Target: Phospholipase D-like domain-containing protein.

Target sequence: MSRGRRIDDILQPLTRQSYQYFLGNGLHTLGLLGWILSQTGRADVWVSTFSTSDAFCSGFLNLRKKGLIEKASLVADLKASRKTMQLAKLMSSCFDNVYLAQNHSKIVLVQNERWTVSVISSQNQTYGDRAECTMVTTSQQAFLDLYTGLDKIIKKSVDLNGLFERVASKDRGRGEAHDDSGGDFRPFGY

Starting nanobody sequence: DVQLVESGGGLVQPGGSLRLSCAYSGSIYLVYNTDWYRQAPGKERELVAGIGEGSGGYADSTNYADSVKGRFTISRDSAKNTVYLQMNSLKPEDTAVYYCNAGVLRHFERYDYWGQGTQVTVSS

Predicted starting complex, target first:
Amino acid sequence: MSRGRRIDDILQPLTRQSYQYFLGNGLHTLGLLGWILSQTGRADVWVSTFSTSDAFCSGFLNLRKKGLIEKASLVADLKASRKTMQLAKLMSSCFDNVYLAQNHSKIVLVQNERWTVSVISSQNQTYGDRAECTMVTTSQQAFLDLYTGLDKIIKKSVDLNGLFERVASKDRGRGEAHDDSGGDFRPFGY
Amino acid sequence: DVQLVESGGGLVQPGGSLRLSCAYSGSIYLVYNTDWYRQAPGKERELVAGIGEGSGGYADSTNYADSVKGRFTISRDSAKNTVYLQMNSLKPEDTAVYYCNAGVLRHFERYDYWGQGTQVTVSS
């Protein structure tokens, strides 16, 4: 099996470098996540992105089926809501929580008992053939700062988990009625 | 689960010193803050000192109650999963049970844990 350019040729093992950077082509966030999890083992994963794709979600689900992901959450932008709803069944298989917010950040957080890993990238979880900037760090301070920012974003977001359940009910026939009209989405409170 | 164990309390004369320890064990994940509280008989539990993960390029952030500033120093040893409270120039009014509290980030949630306490007695 060939993987083209290897991440090991671009980045050092997480134990060797607390902060690493890459500017260029060919370092894709899904592959990077798999590479991180191969070193950390099973972990919680938080993904924040503007939008996502079938390919990213299918690859993420594969990592989950391999037992590498404990809890998973997604934060996507409000402008990506239609695309997110079109992928509702796949999203619910990938993520325990899905939120929509005013969000242009592109980060991945990975945590377990031994590791805190943060990825900041210019890359969305969609197709692209551009040079992208990526930072990977094991700093606990960086992780906490980014988590705190995500937590604030999530508190002002629309929680889609209940909506995914209502959509699944409709697909099975005359289950529970659901009214998507109006602005009754609930943001997280403070 | 996370367990906190305090130690280092005891009986000491006024002007003396003690070092308290708070050791974490269990499913720790990330401890973002550790506080020492104390409670004297008949009084409410009060914050004494706290230490947290630094933000924006700082290693640690510390704070102290006015009554202990200059006498007490909080520090941590991350390799040992332990936070220390160095108490110098102890006074009878420092007599209390001292409790450790830890804020833990686990599974994208914040949790608080408490130790059982350690007695500090300052008397002649």
């Amino acid at each position: 099996m060939s993987r083209g350019r290897r991440i090991d040729d671009i980045l050092q093992p997480l134990t060797r470098q607390s902060y690493q950077y890459f500017l260029g082509n060919g370092l894709h966030t899904l592959g990077l996540l798999g590479w991180i999890l191969s070193q950390t083992g099973r972990a919680d994963v938080w993904v924040s992105t503007f939008s996502t794709s079938d390919a990213f979600c299918s690859g993420f689900l594969n990592l989950r089926k391999k037992g590498l992901i404990e809890k998973a959450s997604l934060v996507a932008d409000l402008k990506a809501s239609r695309k997110t709803m079109q992928l509702a069944k796949l999203m619910s298989s990938c993520f325990d929580n899905v939120y929509l917010a005013q969000n242009h950040s592109k980060i991945v957080l990975v945590q377990n008992e031994r590791w805190t890993v943060s990825v900041i990238s210019s890359q969305n979880q969609t197709y692209g053939d551009r040079a992208e900037c990526t930072m990977v760090t094991t700093s606990q301070q960086a992780f906490l700062d980014l988590y705190t920012g995500l937590d604030k974003i999530i508190k002002k977001s629309v929680d889609l988990n209940g909506l995914f359940e209502r959509v699944a009910s409709k697909d099975r026939g005359r289950g529970e009625a659901h009214d998507d009209s109006g602005g009754d989405f609930r943001p997280f409170g403070y | 689960d996370v367990q906190l164990v305090e130690s280092g309390g005891g009986l000491v004369q006024p002007g003396g010193s003690l070092r308290l320890s708070c050791a974490y064990s269990g499913s720790i994940y990330l401890v973002y803050n550790t506080d020492w509280y104390r409670q004297a008989p008949g009084k409410e539990r009060e914050l004494v000192a706290g230490i947290g993960e630094g933000s924006g390029g700082y290693a640690d952030s510390t704070n102290y109650a006015d009554s202990v500033k200059g006498r007490f120093t909080i520090s941590r040893d991350s390799a040992k999963n332990t936070v220390y409270l160095q108490m110098n120039s102890l006074k009878p009014e420092d007599t209390a049970v001292y409790y450790c509290n830890a804020g833990v980030l686990r599974h994208f949630e914040r949790y608080d844990y408490w130790g059982q306490g350690t007695q500090v007695t300052v008397s002649s």

The structures here are computer models, and whether a change strengthens or weakens binding is likewise a computed prediction that no experiment has checked. Residues are numbered sequentially along each chain.

## Trial 1: L30F and H107K

Q: The starting nanobody is the first incumbent, the design to beat. Its Leu30, in CDR1, packs against the target's Gln140 and Leu144. Its His107, in CDR3, hydrogen-bonds to the target's Asp44 and lies against it. Is L30F together with H107K expected to increase the affinity of the binder for the target?

A: No; a large decrease is expected, and the incumbent stays. The model gives no reliable placement for either new side chain. Phe is bulkier than Leu and may fit poorly, but Lys should suit an acidic Asp44, so charge does not explain the result. The two effects can't be separated.

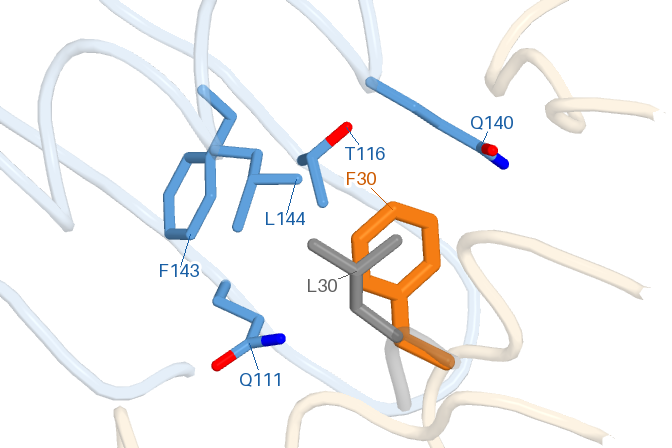
Close-up of L30F, with the old side chain gray, the new one orange and target residues including Gln140, Phe143 and Leu144 blue. Only one of the repeated predictions is pictured each time, with dashes for its possible hydrogen bonds; a bond that most other predictions lack is treated as absent in the text.

## Trial 2: Y29H and Y58V

Q: In the incumbent, the CDR1 residue Tyr29 packs on the target's Gln111, Asn112 and Glu113. Tyr58, in CDR2, hydrogen-bonds to the target's Gln141 through its backbone. How's binding predicted to be affected by Y29H plus Y58V?

A: Negatively, so neither mutation is kept. The new contacts can't be read with confidence. Both replacements are smaller than Tyr, so lost contact surface is a plausible cause, though the pair doesn't show which position matters more.

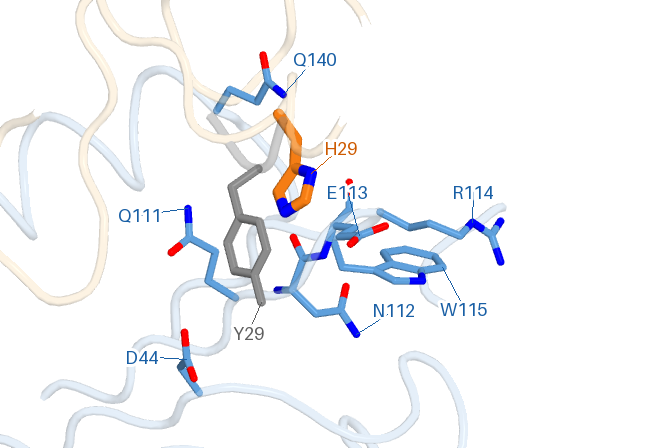
Close-up of Y29H, laid onto the earlier design's pose, near target residues Gln111, Asn112 and Glu113.

## Trial 3: E109T

Q: Glu109 sits in CDR3 of the incumbent, where it only grazes the target's Tyr147. Classify the predicted effect of E109T on binding to the target as increased, decreased, or unchanged.

A: Decreased. The incumbent holds its place. The position of Thr109 is uncertain, and so slight an original contact does not explain the loss. What the trial does show is that this mutation, on its own, is predicted to be unfavorable.

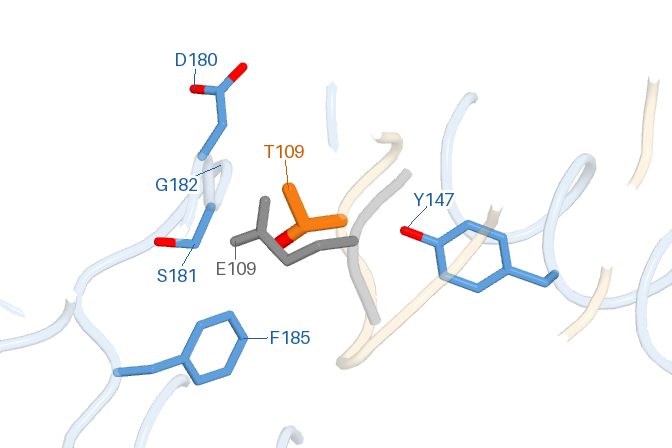
Close-up of E109T near target residues Tyr147, Asp180 and Phe185.

## Trial 4: G54N and Y58S

Q: Both mutations fall in CDR2. The incumbent's Gly54 makes only marginal contact with the target's Gln141, while Tyr58 forms a backbone hydrogen bond to that same residue. Is G54N with Y58S expected to increase the affinity of the binder for the target?

A: No; a large decrease is expected, and both mutations are dropped. Neither new residue can be placed dependably. Asn adds bulk where Gly has no side chain, and Ser removes the large ring of Tyr; either change, or both, could be responsible.

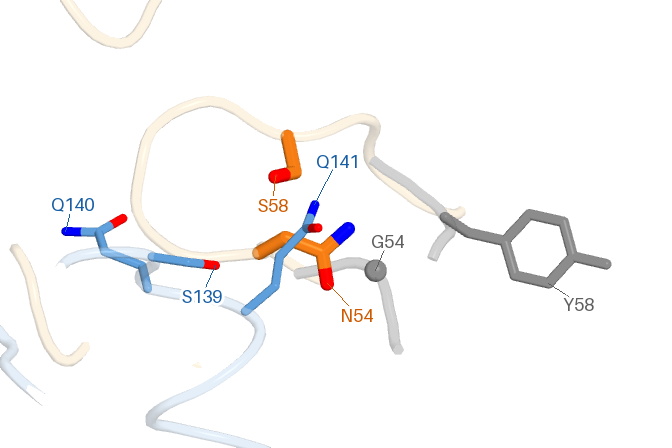
Close-up of G54N and Y58S, laid onto the earlier design's pose, near target residues Ser139, Gln140 and Gln141.

## Trial 5: G54T and R110N

Q: Gly54 again starts from its faint contact with the target's Gln141. Arg110, in CDR3 of the incumbent, packs on the target's Tyr147 and hydrogen-bonds to Thr148. How's binding predicted to be affected by G54T plus R110N?

A: Negatively, and by a wide margin; the incumbent is unchanged. The model leaves the new contacts unresolved. Asn is polar but much shorter than Arg, so it may not cover Tyr147 and reach Thr148 as Arg does. Added bulk at position 54 could contribute too.

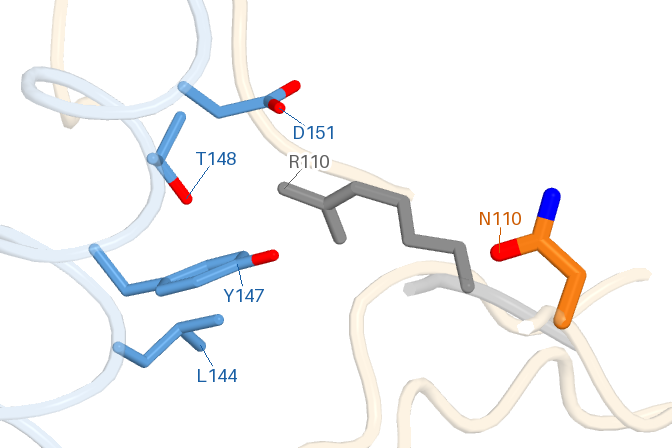
Close-up of R110N near target residues Leu144, Tyr147 and Thr148.

## Trial 6: S27Q, G54Q and F108V

Q: In the incumbent, Ser27 of CDR1 hydrogen-bonds to the target's Glu113, and Gly54 of CDR2 just brushes Gln141. Phe108 of CDR3 packs on the target's Trp46 and Tyr147, and its backbone hydrogen-bonds to Tyr147. Classify the predicted effect of S27Q, G54Q and F108V together as increased, decreased, or unchanged.

A: Decreased, by a large amount, so all three are discarded. No new contact is modelled with confidence. Val is smaller than Phe and has no aromatic ring to set against Trp46 and Tyr147, which is a likely part of the cost, but the trial doesn't isolate it.

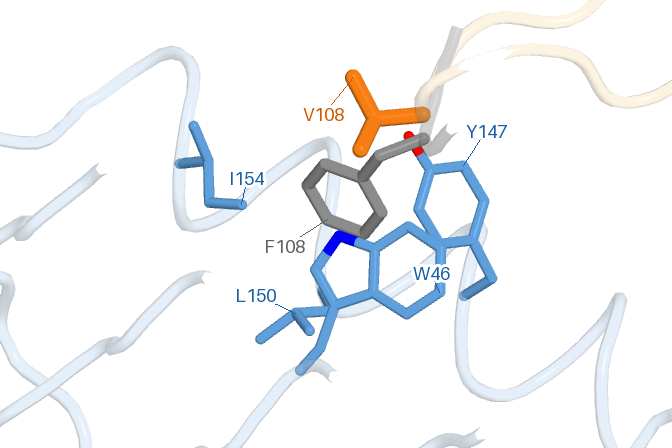
Close-up of F108V near target residues Trp46, Tyr147 and Leu150.

## Trial 7: S27Y and S55L

Q: Two serines change here. In the incumbent, Ser27 hydrogen-bonds to the target's Glu113, and Ser55, in CDR2, hydrogen-bonds to the target's Asp145. Is S27Y with S55L expected to increase the affinity of the binder for the target?

A: No; a large decrease is expected, and the incumbent remains. The new side chains have no trustworthy position. Leu's side chain can't form a hydrogen bond, so it is probably a poor partner for a charged Asp145. Tyr27 may also contribute.

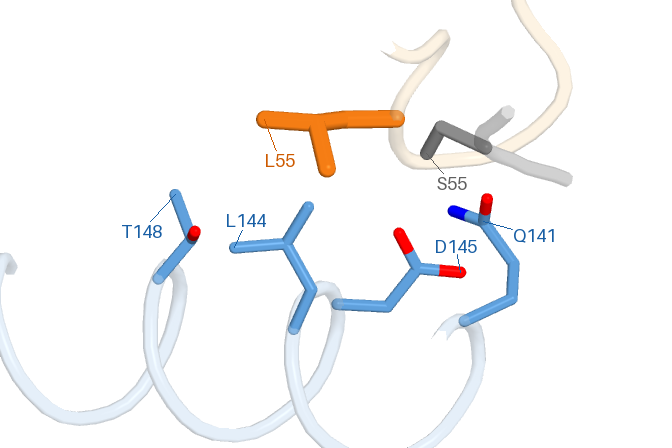
Close-up of S55L near target residues Gln141, Leu144 and Asp145.

## Trial 8: Y29Q

Q: Tyr29 returns, this time alone, still packed on the target's Gln111, Asn112 and Glu113. How's binding predicted to be affected by Y29Q?

A: Negatively, and strongly. The mutation is not carried forward. Where Gln29 would settle is unclear. Gln is polar but lacks the broad aromatic ring of Tyr, so losing that surface is the likeliest reason, and it also fits the decrease seen when Y29H was tried in company.

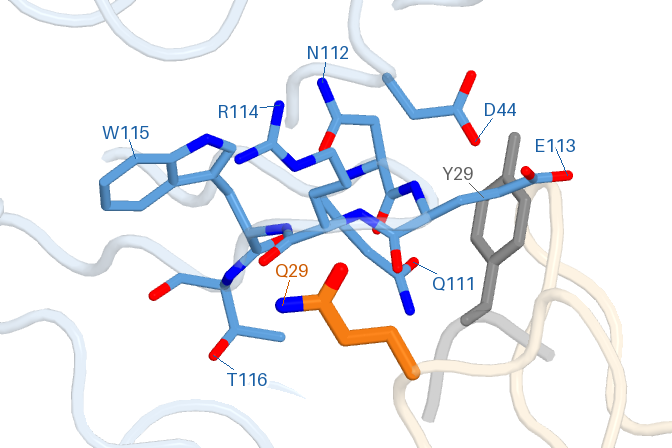
Close-up of Y29Q near target residues Gln111, Asn112 and Glu113.

## Trial 9: E53L and R106K

Q: Glu53, in CDR2 of the incumbent, packs on the target's Leu144. Arg106, in CDR3, scarcely meets the target's Gln111. Classify the predicted effect of E53L plus R106K on binding to the target as increased, decreased, or unchanged.

A: Increased, by a large amount. Both mutations are carried forward in a new incumbent. Leu53 now packs on Gln140 as well as Leu144, Lys106 touches Gln111 as lightly as Arg did, and Ser27 packs on Glu113. An apolar side chain suits Leu144 better than a charged one, which probably helps, though the pair was not tested separately.

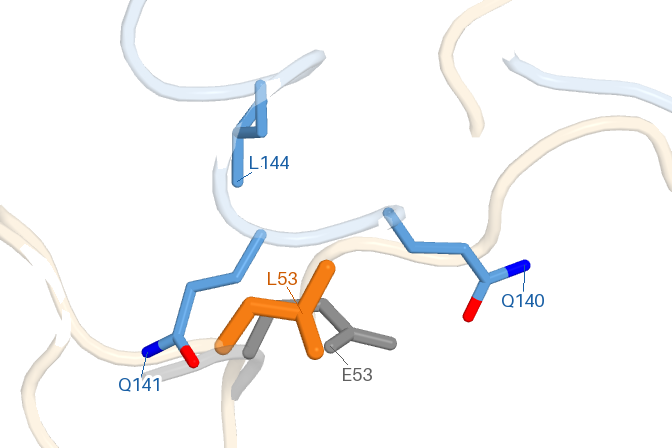
Close-up of E53L near target residues Gln140, Gln141 and Leu144.

## Trial 10: N33A, G52R and S55H

Q: In the new incumbent, Asn33 of CDR1 and Gly52 of CDR2 have no steady contact with the target, and Ser55 of CDR2 now only skims Asp145. Is the combination N33A, G52R and S55H expected to increase the affinity of the binder for the target?

A: Yes, an increase is expected, and all three mutations join the incumbent. The pose shifts. His55 packs on Asp145, Ala33 packs on the target's Arg186, and Arg52 hydrogen-bonds to the backbone of Gly189 and packs on Tyr190, despite lying near the like-charged Arg186. Elsewhere, the binder's Asp35 forms a salt bridge with Arg186, Tyr32 packs on Tyr190 and Leu47 on Pro187. The added contacts may explain the gain, but no single mutation can claim it.

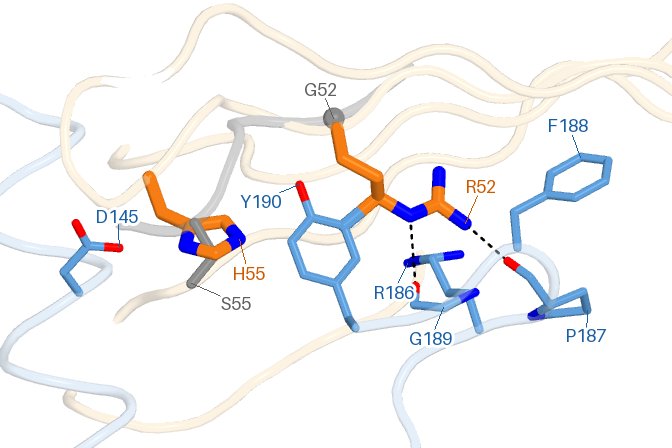
Close-up of G52R and S55H, with the old binder laid onto the new pose, near target residues Asp145, Arg186, Gly189 and Tyr190.

## Trial 11: L53R, E109K and R110L

Q: Leu53 now packs on the target's Gln140, Gln141 and Leu144, and its backbone hydrogen-bonds to Tyr190. Glu109 grazes Tyr147 and Ala177; Arg110 packs on Tyr147 and hydrogen-bonds to Thr148. How's binding predicted to be affected by L53R, E109K and R110L together?

A: Negatively, by a large margin, so the incumbent stands. Arg53 hydrogen-bonds to Gln140 but packs only on Leu144. Leu110 packs on Tyr147 and Phe185 without the bond to Thr148, and Lys109 barely reaches Tyr147 and Asp179. Contacts from Tyr32, Ala33 and Arg52 to the target's Arg186 and Tyr190 vanish, while Gly54 gains a backbone bond to Gln141 and Phe108 packs on Phe143. The losses plausibly outweigh the gains, with no single culprit identified.

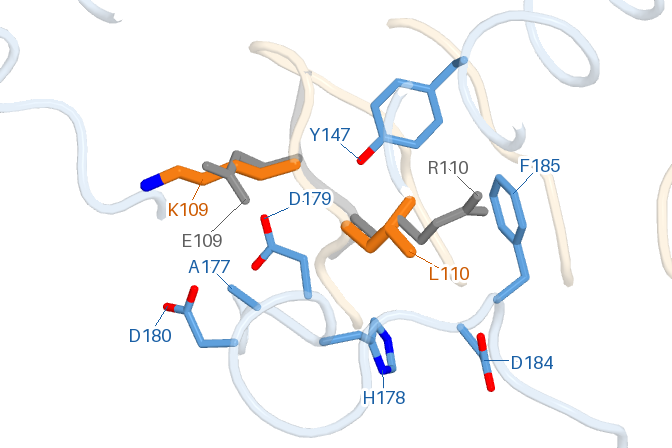
Close-up of R110L and E109K near target residues Tyr147, Ala177, Asp179 and Phe185.

## Trial 12: R110V and Y111M

Q: Arg110 keeps its packing on the target's Tyr147 and its hydrogen bond to Thr148. Its CDR3 neighbor Tyr111 packs on the target's Ala177. Classify the predicted effect of R110V with Y111M as increased, decreased, or unchanged.

A: Decreased, and by a lot; neither mutation is kept. Val110 hardly touches Tyr147, and Met111 has no lasting contact. The pose shifts, and Tyr32, Ala33 and Asp35 lose their contacts with Tyr190 and Arg186. Val is short and can't hydrogen-bond through its side chain, a probable part of the loss, shared to an unknown degree with Y111M.

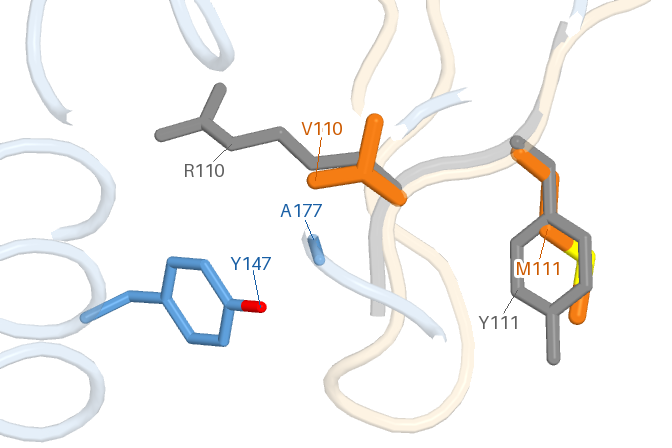
Close-up of R110V and Y111M, with the old binder laid onto the new pose, near target residues Tyr147 and Ala177.

## Trial 13: L30R

Q: Leu30 of CDR1 packs on the target's Gln140 in the present incumbent. Is L30R, made alone, expected to increase the affinity of the binder for the target?

A: No; a large decrease is expected, and Leu30 stays. Arg30 has no dependable position in the model. Arg is longer than Leu and charged, so it is probably a poor replacement for a compact, apolar side chain here.

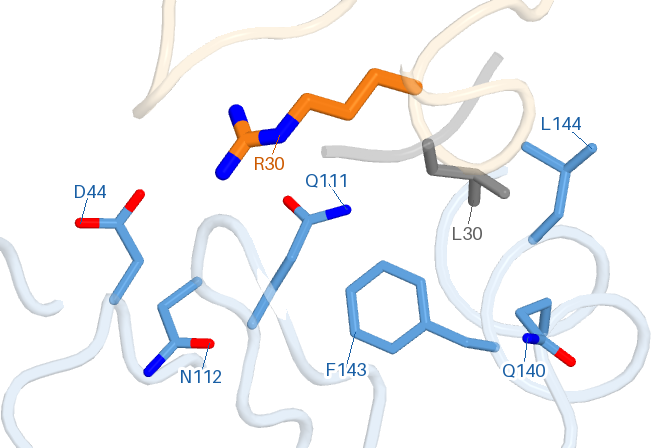
Close-up of L30R near target residues Gln140, Phe143 and Leu144.

## Trial 14: K106P, E109K and D112S

Q: All three mutations are in CDR3. Lys106 lightly touches the target's Gln111, and Glu109 grazes Tyr147 and Ala177. Asp112 forms a salt bridge with the target's Arg186 but also lies near the like-charged Asp180. How's binding predicted to be affected by K106P, E109K and D112S together?

A: Negatively, and heavily; the incumbent is retained. The new contacts remain undetermined. Ser has no charge with which to hold Arg186, so losing the salt bridge may contribute, but the other two mutations can't be ruled out.

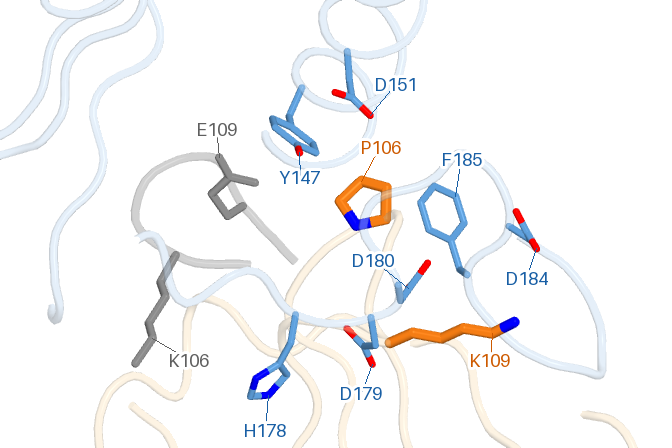
Close-up of E109K and K106P, laid onto the earlier design's pose, near target residues Tyr147, Asp179 and Asp180.

## Trial 15: G56V

Q: Gly56, in CDR2 of the incumbent, hydrogen-bonds to the target's Asp145 through its backbone. Classify the predicted effect of G56V on binding to the target as increased, decreased, or unchanged.

A: Increased. G56V is carried forward. Val56 keeps the backbone bond to Asp145 and adds packing on Gln141 and Ala142, while Gly54 and His55 gain backbone hydrogen bonds to Gln141. A small apolar side chain beside Ala142 likely helps, and here the mutation stands alone.

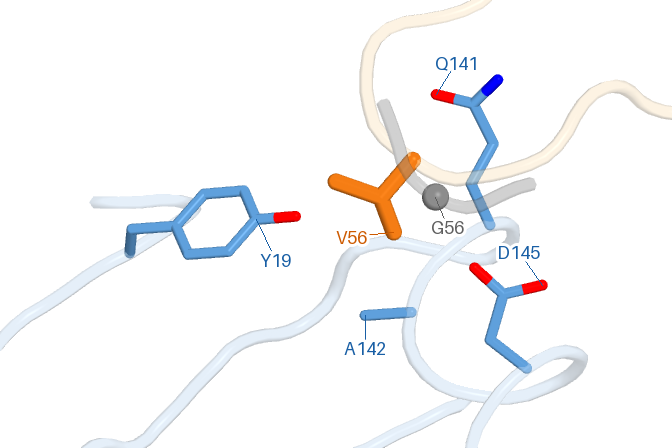
Close-up of G56V near target residues Tyr19, Gln141, Ala142 and Asp145.

## The best design

The overall best is the design from trial 15, which carries N33A, G52R, E53L, S55H, G56V and R106K. It is predicted to bind far better than the starting nanobody.

Final nanobody sequence: DVQLVESGGGLVQPGGSLRLSCAYSGSIYLVYATDWYRQAPGKERELVAGIRLGHVGYADSTNYADSVKGRFTISRDSAKNTVYLQMNSLKPEDTAVYYCNAGVLKHFERYDYWGQGTQVTVSS

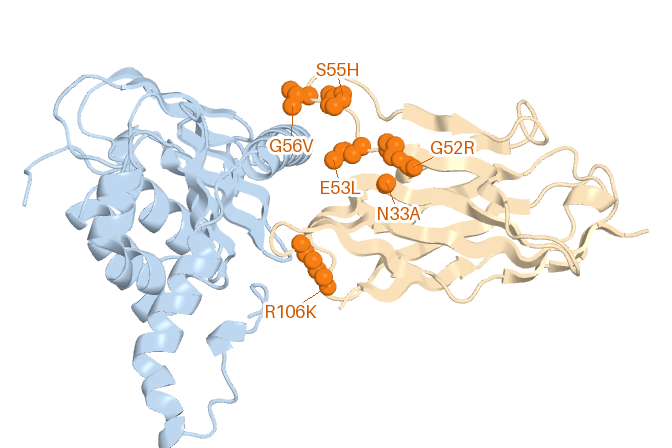
The whole final complex, target pale blue and binder pale orange, with the side chains that differ from the start as orange spheres.

## What this target wants from a binder

The predictions favor an apolar CDR1 and CDR2 surface against the target's Gln140 to Leu144 stretch. Leu30 is best left alone: Arg there is predicted to be costly by itself, and Phe fares badly alongside H107K. Leu at 53 accompanies a large gain, and a charged residue there looks less suitable. Val at 56 has the clearest support, since it was tested alone.

Next to these, position 55 needs a side chain that can hydrogen-bond to Asp145. His does so in the final model, whereas Leu appears in a losing pair. Gly54 is best kept small, though its replacements were never tested alone.

At the other edge, Tyr29 should keep its broad aromatic ring over Gln111, Asn112 and Glu113. In CDR3, Phe108 offers an aromatic surface to Trp46 and Tyr147, His107 bonds to Asp44, and Arg110 combines length with a hydrogen bond to Thr148. Asn, Leu and Val at 110 all appear in losing combinations. Glu109 is worth keeping, although its contacts don't explain why.

The contacts with Arg186, Gly189 and Tyr190 deserve caution: they appear with the trial 10 mutations but are not among the final model's confident contacts.